Interviewer: The target is a DUF3168 domain-containing protein, or possibly one domain of it, with this sequence: MTFTPVDVPQLIKDCLKNDLPPDFPELSVVLEFPADWTLGSDPVLVIADDGGTVWKASTTTAIRMTSWTSGRDRTYVHAAVARLLAGKIPGVAAIVPGSVSGVLESRDESTGGDLASVIVRARARTQ

The binder is a nanobody that starts as: QVQLQESGGGLVQAGGSLRLSCAGSGRTFSTLLMAWFRQAPGKEREFVSSISPSGSIIVYRDSVKGRFTIARDNAANAVYLQMNSLKPEDTAVYYCAAFDLDYGTSYWGQGTQVTVSS

Co-folded model of the target and the binder:
Amino acid sequence: MTFTPVDVPQLIKDCLKNDLPPDFPELSVVLEFPADWTLGSDPVLVIADDGGTVWKASTTTAIRMTSWTSGRDRTYVHAAVARLLAGKIPGVAAIVPGSVSGVLESRDESTGGDLASVIVRARARTQ
Amino acid sequence: QVQLQESGGGLVQAGGSLRLSCAGSGRTFSTLLMAWFRQAPGKEREFVSSISPSGSIIVYRDSVKGRFTIARDNAANAVYLQMNSLKPEDTAVYYCAAFDLDYGTSYWGQGTQVTVSS
């Protein structure tokens, strides 16, 4: 066995789940959107591998962070970015400088929820 | 382009207080997430605190929570860090940073030295 893949979305989710709720007790941080979310539900921050085409060799993972809220609200993605920029993320060596995307806002037509999404790139610590 | 200039650093005894200021030019801060970082010799730059564009969301590094207070004055195009109950481990160069989350860009000041003697 030469190398074990690191689950970077899980590492980011664990960090944010531990560190954000004291300041945002209403927020749930998850890897998958809860099927029972409706307008009026508490906010959810979904952490996912963004996937897509990789144009160069990279040890980094593109992580998409998407908040689901009732009404337009960038609070949770801003807090998540601020926390990740703070570093000291177990298992993550660095957030790549300059990799934080702009916030993309949209609305989910099926639920009526408002989405705010941001991408960062994270480098896993080798093990 | 945004230019950031820190001030207010200096030498202070443990238990003392300092107030750092960050002044911006080139554009207003009102749409930027503002943050303070610090870097001690031989160590990686570390997050200290951030404040959202509206001022409604504030984040602190755990080791400074309760001792440091971040504030912004959008009319003055400035952000501040009030540092109370300073400890020798707070000794570092403190950097102001601005993040334009709409366009995914960041700006950094040149830093101000804070030295806390025991």

With each chain numbered sequentially, not by an antibody scheme, where is the site?

Designer: It covers a helical stretch from the target's Arg74 to Ala86, a patch from Asp19 to Phe24, and a loop from Val100 to Val103. Every structure and outcome here is computed, not measured. The starting nanobody has no reliably predicted binding position.

Interviewer: Will V59F, in CDR2, let the binder engage the target more strongly?

Designer: Yes, far more strongly, by prediction. A defined complex appears, with Phe59 against the target's Ala82, Arg83 and Ala86. Small alanines leave room on a helix for a broad ring, which probably covers surface that valine cannot. This becomes the reference, the design to beat.

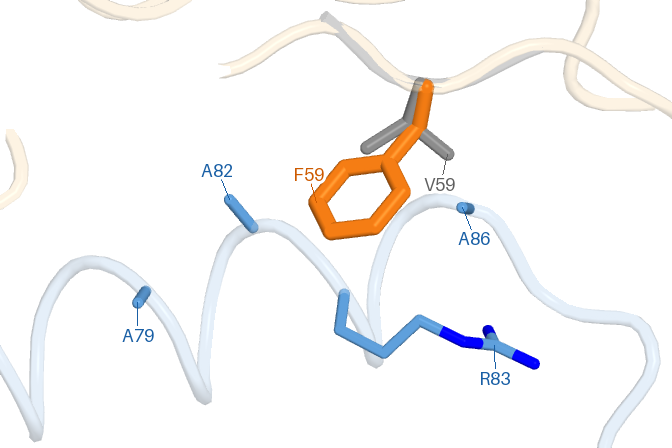
V59F near the target's Ala82, Arg83 and Ala86, with the old binder laid onto the new pose, the old side chain gray, the new orange and target residues blue. The close-ups each come from a single predicted structure, whose polar contacts are dashed; the text goes by what most predictions agree on, which may be fewer bonds.

Interviewer: Is I57L with F59G, both in CDR2, an upgrade?

Designer: No, a large predicted downgrade. In the reference, Ile57 meets the target's Phe24 and Phe59 covers the helix; the variant has no convincing placement. Glycine removes the whole ring, a likely cause, though leucine's different branching may contribute.

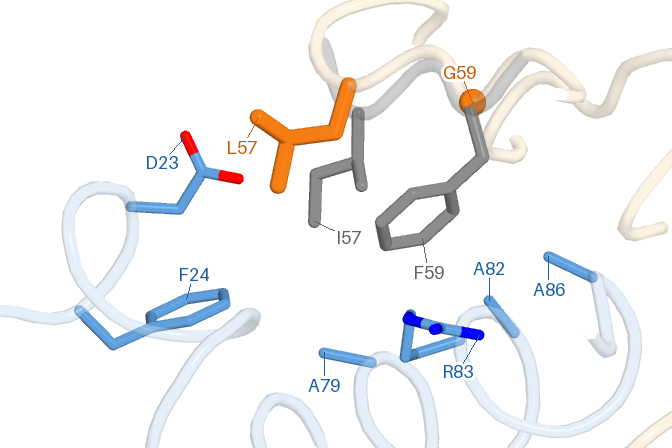
I57L and F59G overlaid on the earlier pose, near the target's Phe24, Ala82, Arg83 and Ala86.

Interviewer: Gain, loss or no change from F59W plus Y103M in CDR3?

Designer: A predicted gain. The larger Trp59 keeps the target's Ala82 and Arg83, and trades Ala86 for Asp19. Met103, like the tyrosine before it, only grazes the target's Ser101 and Gly102. Neither swap can take sole credit, and both enter the reference.

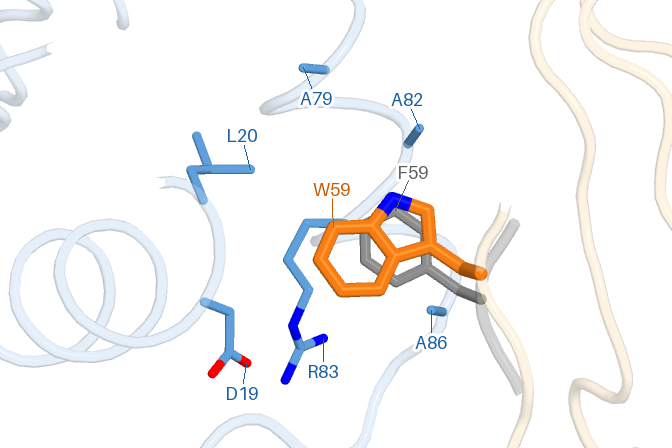
F59W beside the target's Asp19, Ala82, Arg83 and Ala86.

Interviewer: Are F99E and L101D, in CDR3, tolerated without loss of affinity?

Designer: No, predicted affinity falls sharply. The reference rests Phe99 on the target's Leu85, and Leu101 on its His78 and Val81. With two acids there, no reliable complex emerges, plausibly because burying charges against a largely greasy surface is costly.

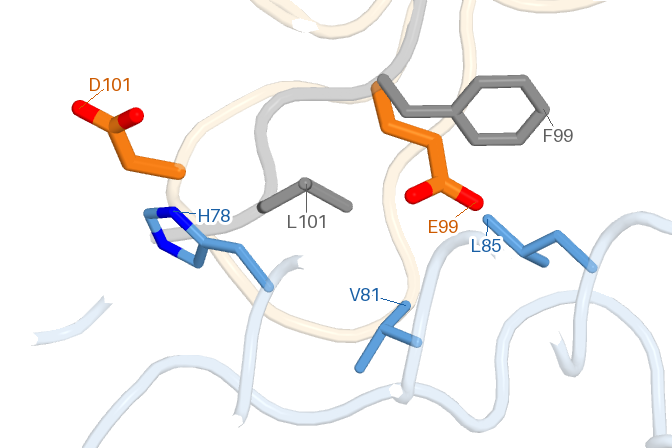
F99E and L101D overlaid on the earlier pose, near the target's His78, Val81 and Leu85.

Interviewer: Will D102S, also in CDR3, strengthen the hold?

Designer: No, the modelled hold is far weaker. Asp102 lies against the target's Arg74 in a salt bridge, hydrogen-bonds to its His78, and pairs backbone to backbone with its Val103. Serine is shorter and uncharged, and the placement becomes uncertain, suggesting that the acid anchors this loop.

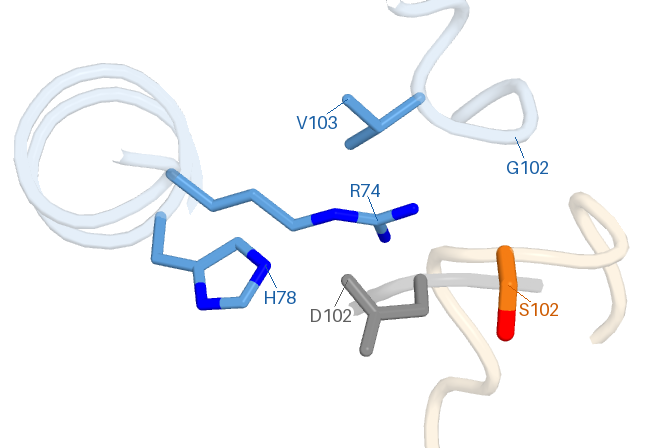
D102S near the target's Arg74, His78 and Val103.

Interviewer: Is L101H with G104N an upgrade?

Designer: No, a steep predicted downgrade, with no dependable arrangement. Histidine puts a polar ring where leucine meets the target's His78 and Val81. Asparagine adds bulk where Gly104 skims the target's loop from Val100 to Gly102. Either could be responsible.

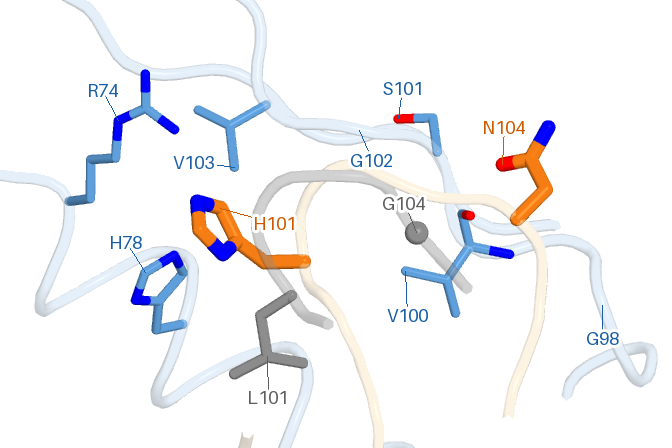
L101H and G104N overlaid on the earlier pose, near the target's His78, Val100, Ser101 and Gly102.

Interviewer: Gain, loss or no change from F99I, L101V and G104A?

Designer: A large predicted loss, leaving the complex ill-defined. These side chains are all nonpolar, so greasiness alone seems insufficient. Isoleucine and valine may fall short of the target's Leu85 and Val81, or alanine may crowd the loop that glycine brushes.

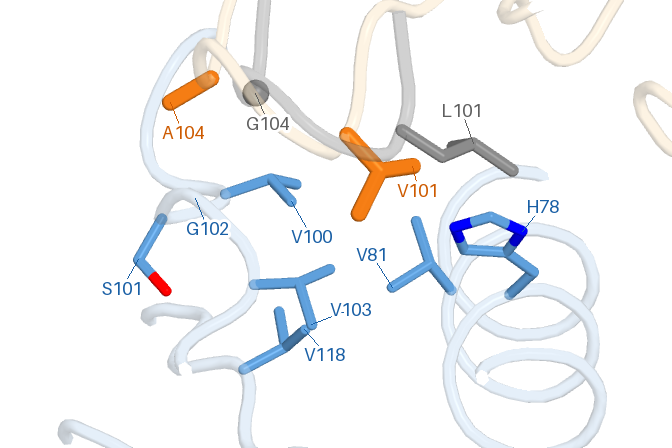
L101V and G104A near the target's His78, Val81 and Val100 to Val103.

Interviewer: Does affinity survive L33I in CDR1, together with F99A and D102S?

Designer: No, it is predicted to drop heavily, with no clear docking position. The swaps alter Leu33's contact with the target's Ala82, strip the ring from beside its Leu85, and remove the acid facing its Arg74. D102S is very damaging alone, so we learn little about the others.

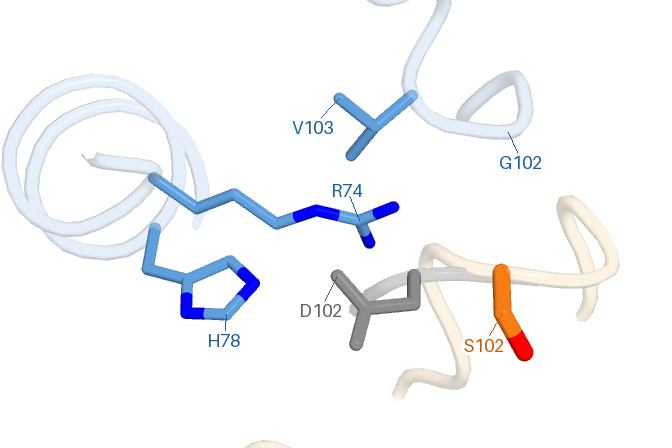
D102S beside the target's Arg74, His78, Gly102 and Val103.

Interviewer: Will D102W let the binder engage more strongly?

Designer: No, far less strongly in the prediction, and its position is unresolved. Tryptophan offers plenty of surface but no negative charge for the target's Arg74, and may be too bulky beside its His78.

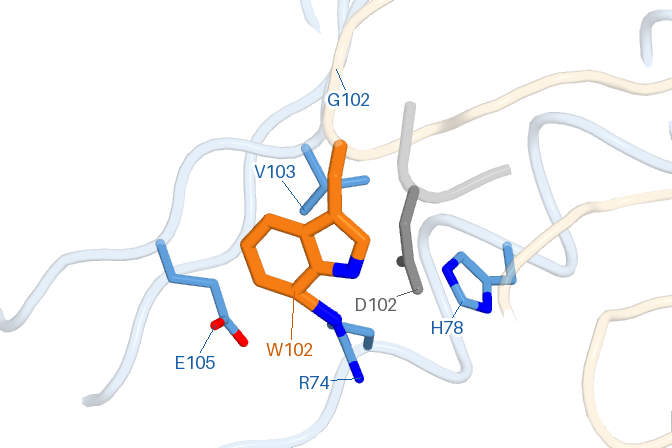
D102W near the target's Arg74, His78 and Val103.

Interviewer: Is D102N an upgrade?

Designer: No, a predicted downgrade, though milder than serine or tryptophan. Asn102 still touches the target's Arg74, hydrogen-bonds to it and His78, and keeps the backbone bond to its Val103. The salt bridge is gone. I infer that aspartate's shape and hydrogen bonding sustain the pose, while its charge adds strength.

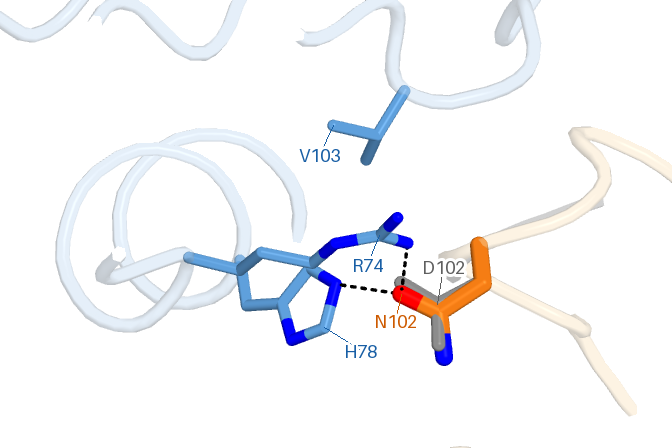
D102N near the target's Arg74, His78 and Val103.

Interviewer: Gain, loss or no change from L101F with M103L?

Designer: A large predicted loss. Phe101 keeps the target's His78 and Val81, reaches its Val100, and makes a backbone bond to its Val103, while Leu103 only brushes its Gly102. However, the binder's Asp102 loses its hydrogen bonds to His78 and Val103. That rearrangement may matter, but the blame cannot be divided between the swaps.

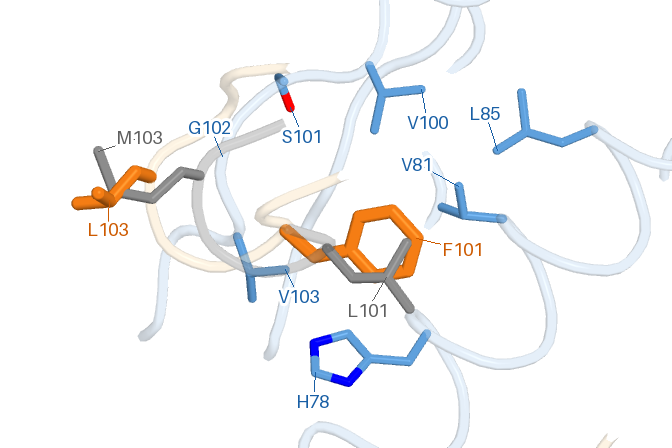
L101F and M103L near the target's His78, Val81 and Val100 to Val103.

Interviewer: Are L33F, W59E and F99Y tolerated?

Designer: No, expected affinity falls a long way, and no credible complex forms. Glutamate replaces the ring covering the target's Ala82 and Arg83, and might be repelled by its Asp19. The other swaps add bulk by its Ala82 and Leu85, so there are several suspects.

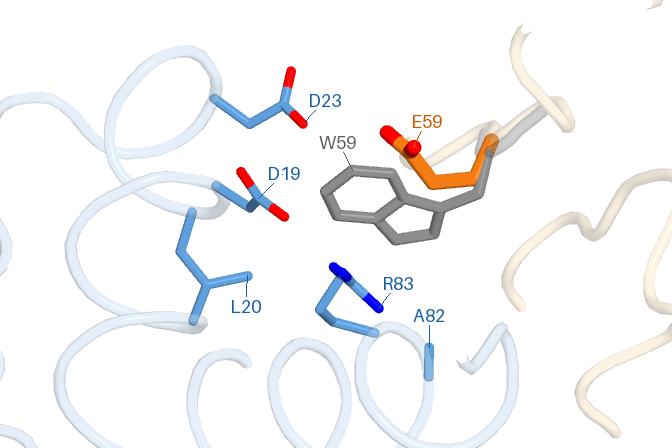
W59E overlaid on the earlier pose, near the target's Asp19, Ala82 and Arg83.

Interviewer: Will L33F alone tighten binding?

Designer: No, predicted binding is much weaker. Phe33 still touches the target's Ala82, but other contacts shift. The binder's Ile57 leaves the target's Phe24 for Thr75 and His78, and its Pro53 also meets His78. Its Leu101 loses the target's Val81, and its Asp102 no longer lies snugly against Arg74. The larger ring seems to push the binder out of register.

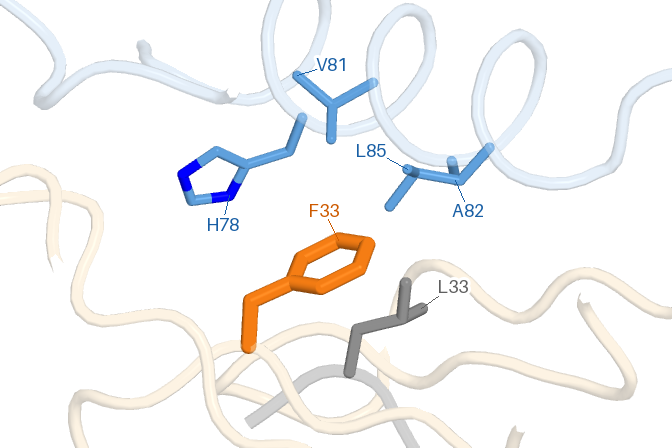
L33F near the target's His78, Val81, Ala82 and Leu85.

Interviewer: Is S56G in CDR2, with W59F and F99H, an upgrade?

Designer: Yes, a predicted upgrade. Gly56 lightly touches the target's Asp23, where serine has no steady contact. Phe59 gives up the target's Asp19 and regains Ala86. His99 keeps the target's Leu85 and adds its Val100, so a polar ring can fit there. All three join the reference, their separate contributions unknown.

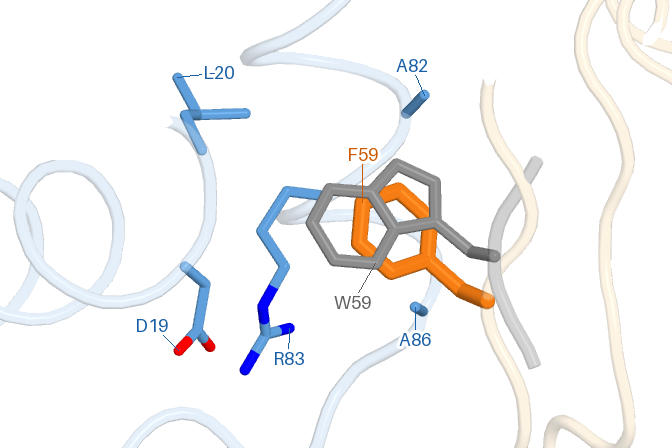
W59F beside the target's Asp19, Ala82, Arg83 and Ala86.

Interviewer: Gain, loss or no change from I57T with D102W?

Designer: A heavy predicted loss, with no trustworthy placement. Threonine offers less nonpolar surface than Ile57 to the target's Phe24 and Ala79, and tryptophan again removes the acid facing its Arg74. That second swap could account for the result alone.

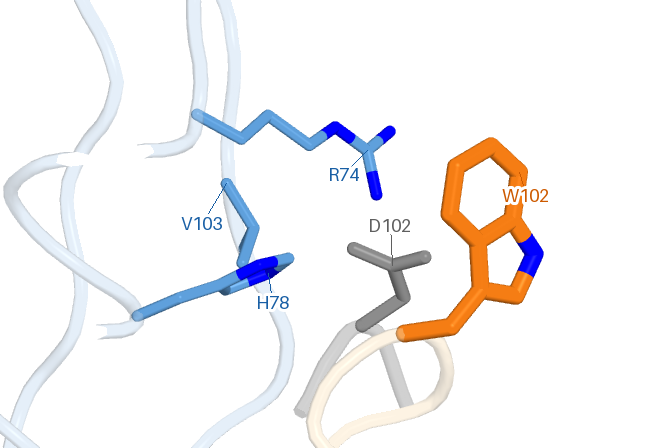
D102W beside the target's Arg74, His78 and Val103.

Interviewer: Is L101Y tolerated without loss of affinity?

Designer: Yes, and predicted affinity even improves, making this the reference. Tyr101 keeps the target's His78 and Val81, and gains a backbone-to-backbone bond with its Val103. It also hydrogen-bonds to the backbone of His78, presumably through the hydroxyl that phenylalanine lacks. That may offset the costs: the binder's Phe59 loses the target's Ala86, and its Asp102 loses close packing with Arg74 and the bond to His78, though the salt bridge remains.

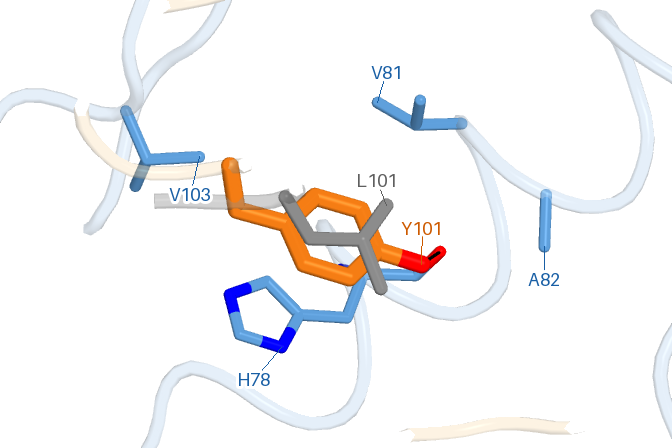
L101Y near the target's His78, Val81, Ala82 and Val103.

Interviewer: Will Y101R with D102E give stronger engagement?

Designer: No, far weaker by prediction, with the pose in doubt. Arginine replaces the ring against the target's His78 and Val81, and brings positive charge near its Arg74. Glutamate keeps the negative charge, but its extra length may misplace it. Either could explain the result.

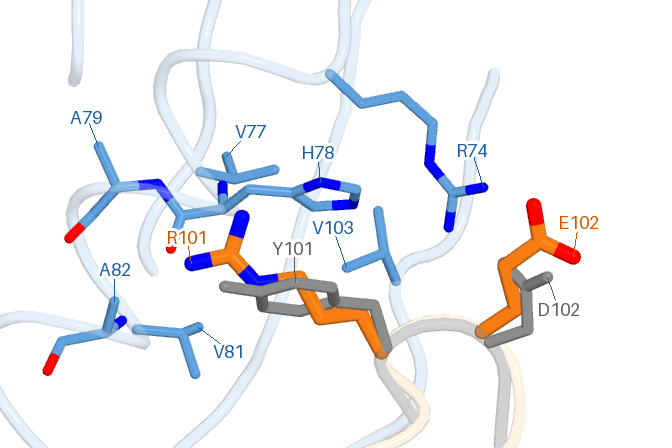
Y101R and D102E overlaid on the earlier pose, near the target's Arg74, His78, Val81 and Val103.

Interviewer: Is H99M an upgrade?

Designer: No, a major predicted downgrade, without a well-defined complex. Methionine might seem suited to the target's Leu85 and Val100, but histidine's flat, rigid ring perhaps fits against them better than a flexible chain.

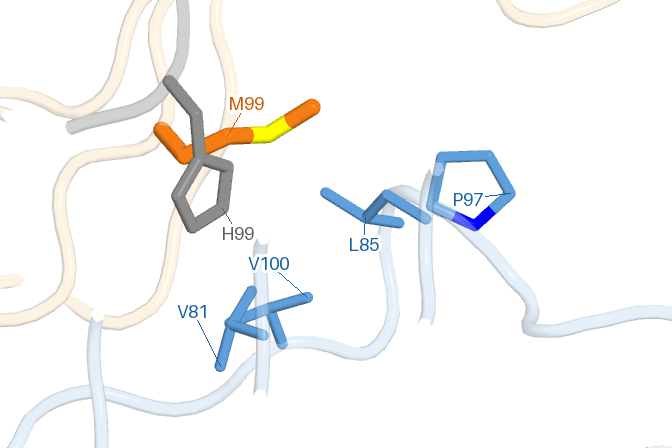
H99M near the target's Val81, Leu85 and Val100.

Interviewer: Which design is best overall?

Designer: The one carrying S56G, V59F, F99H, L101Y and Y103M, predicted to be far better than the start, with a confidently modelled interface: QVQLQESGGGLVQAGGSLRLSCAGSGRTFSTLLMAWFRQAPGKEREFVSSISPSGGIIFYRDSVKGRFTIARDNAANAVYLQMNSLKPEDTAVYYCAAHDYDMGTSYWGQGTQVTVSS

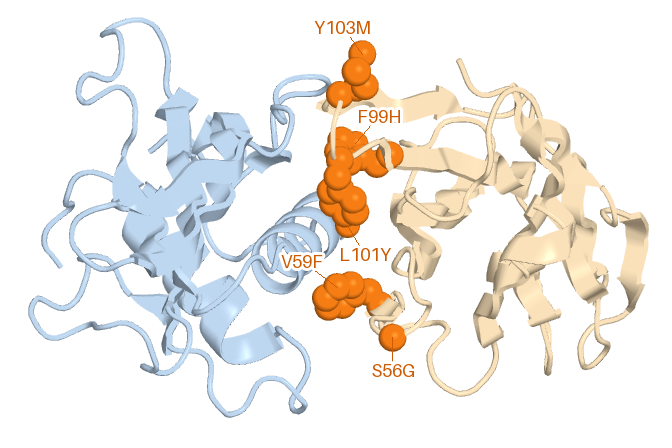
The whole final complex, with the target pale blue, the binder pale orange and side chains that differ from the start as orange spheres.

Interviewer: What does this target want from a binder?

Designer: The predictions favor rings along its helix and an acid at its Arg74. On the binder, that means phenylalanine or tryptophan at 59 over the target's Ala82 and Arg83, histidine or phenylalanine at 99 against its Leu85, tyrosine at 101 by its His78 and Val81, and aspartate at 102 for the salt bridge.

Around these, the favored design keeps Leu33 on the target's Ala82, Ile57 against its Pro21, Phe24 and Ala79, and framework Phe47 on its Ala86. The binder's Arg61 sits near the target's Lys88, a possible repulsion that remains untested.

The predictions disfavor phenylalanine at 33, methionine at 99 and losing the aspartate at 102. Designs with charges at 59, 99 or 101, or a replacement for Gly104, also fare poorly, though those swaps always come with others, so those warnings are less certain.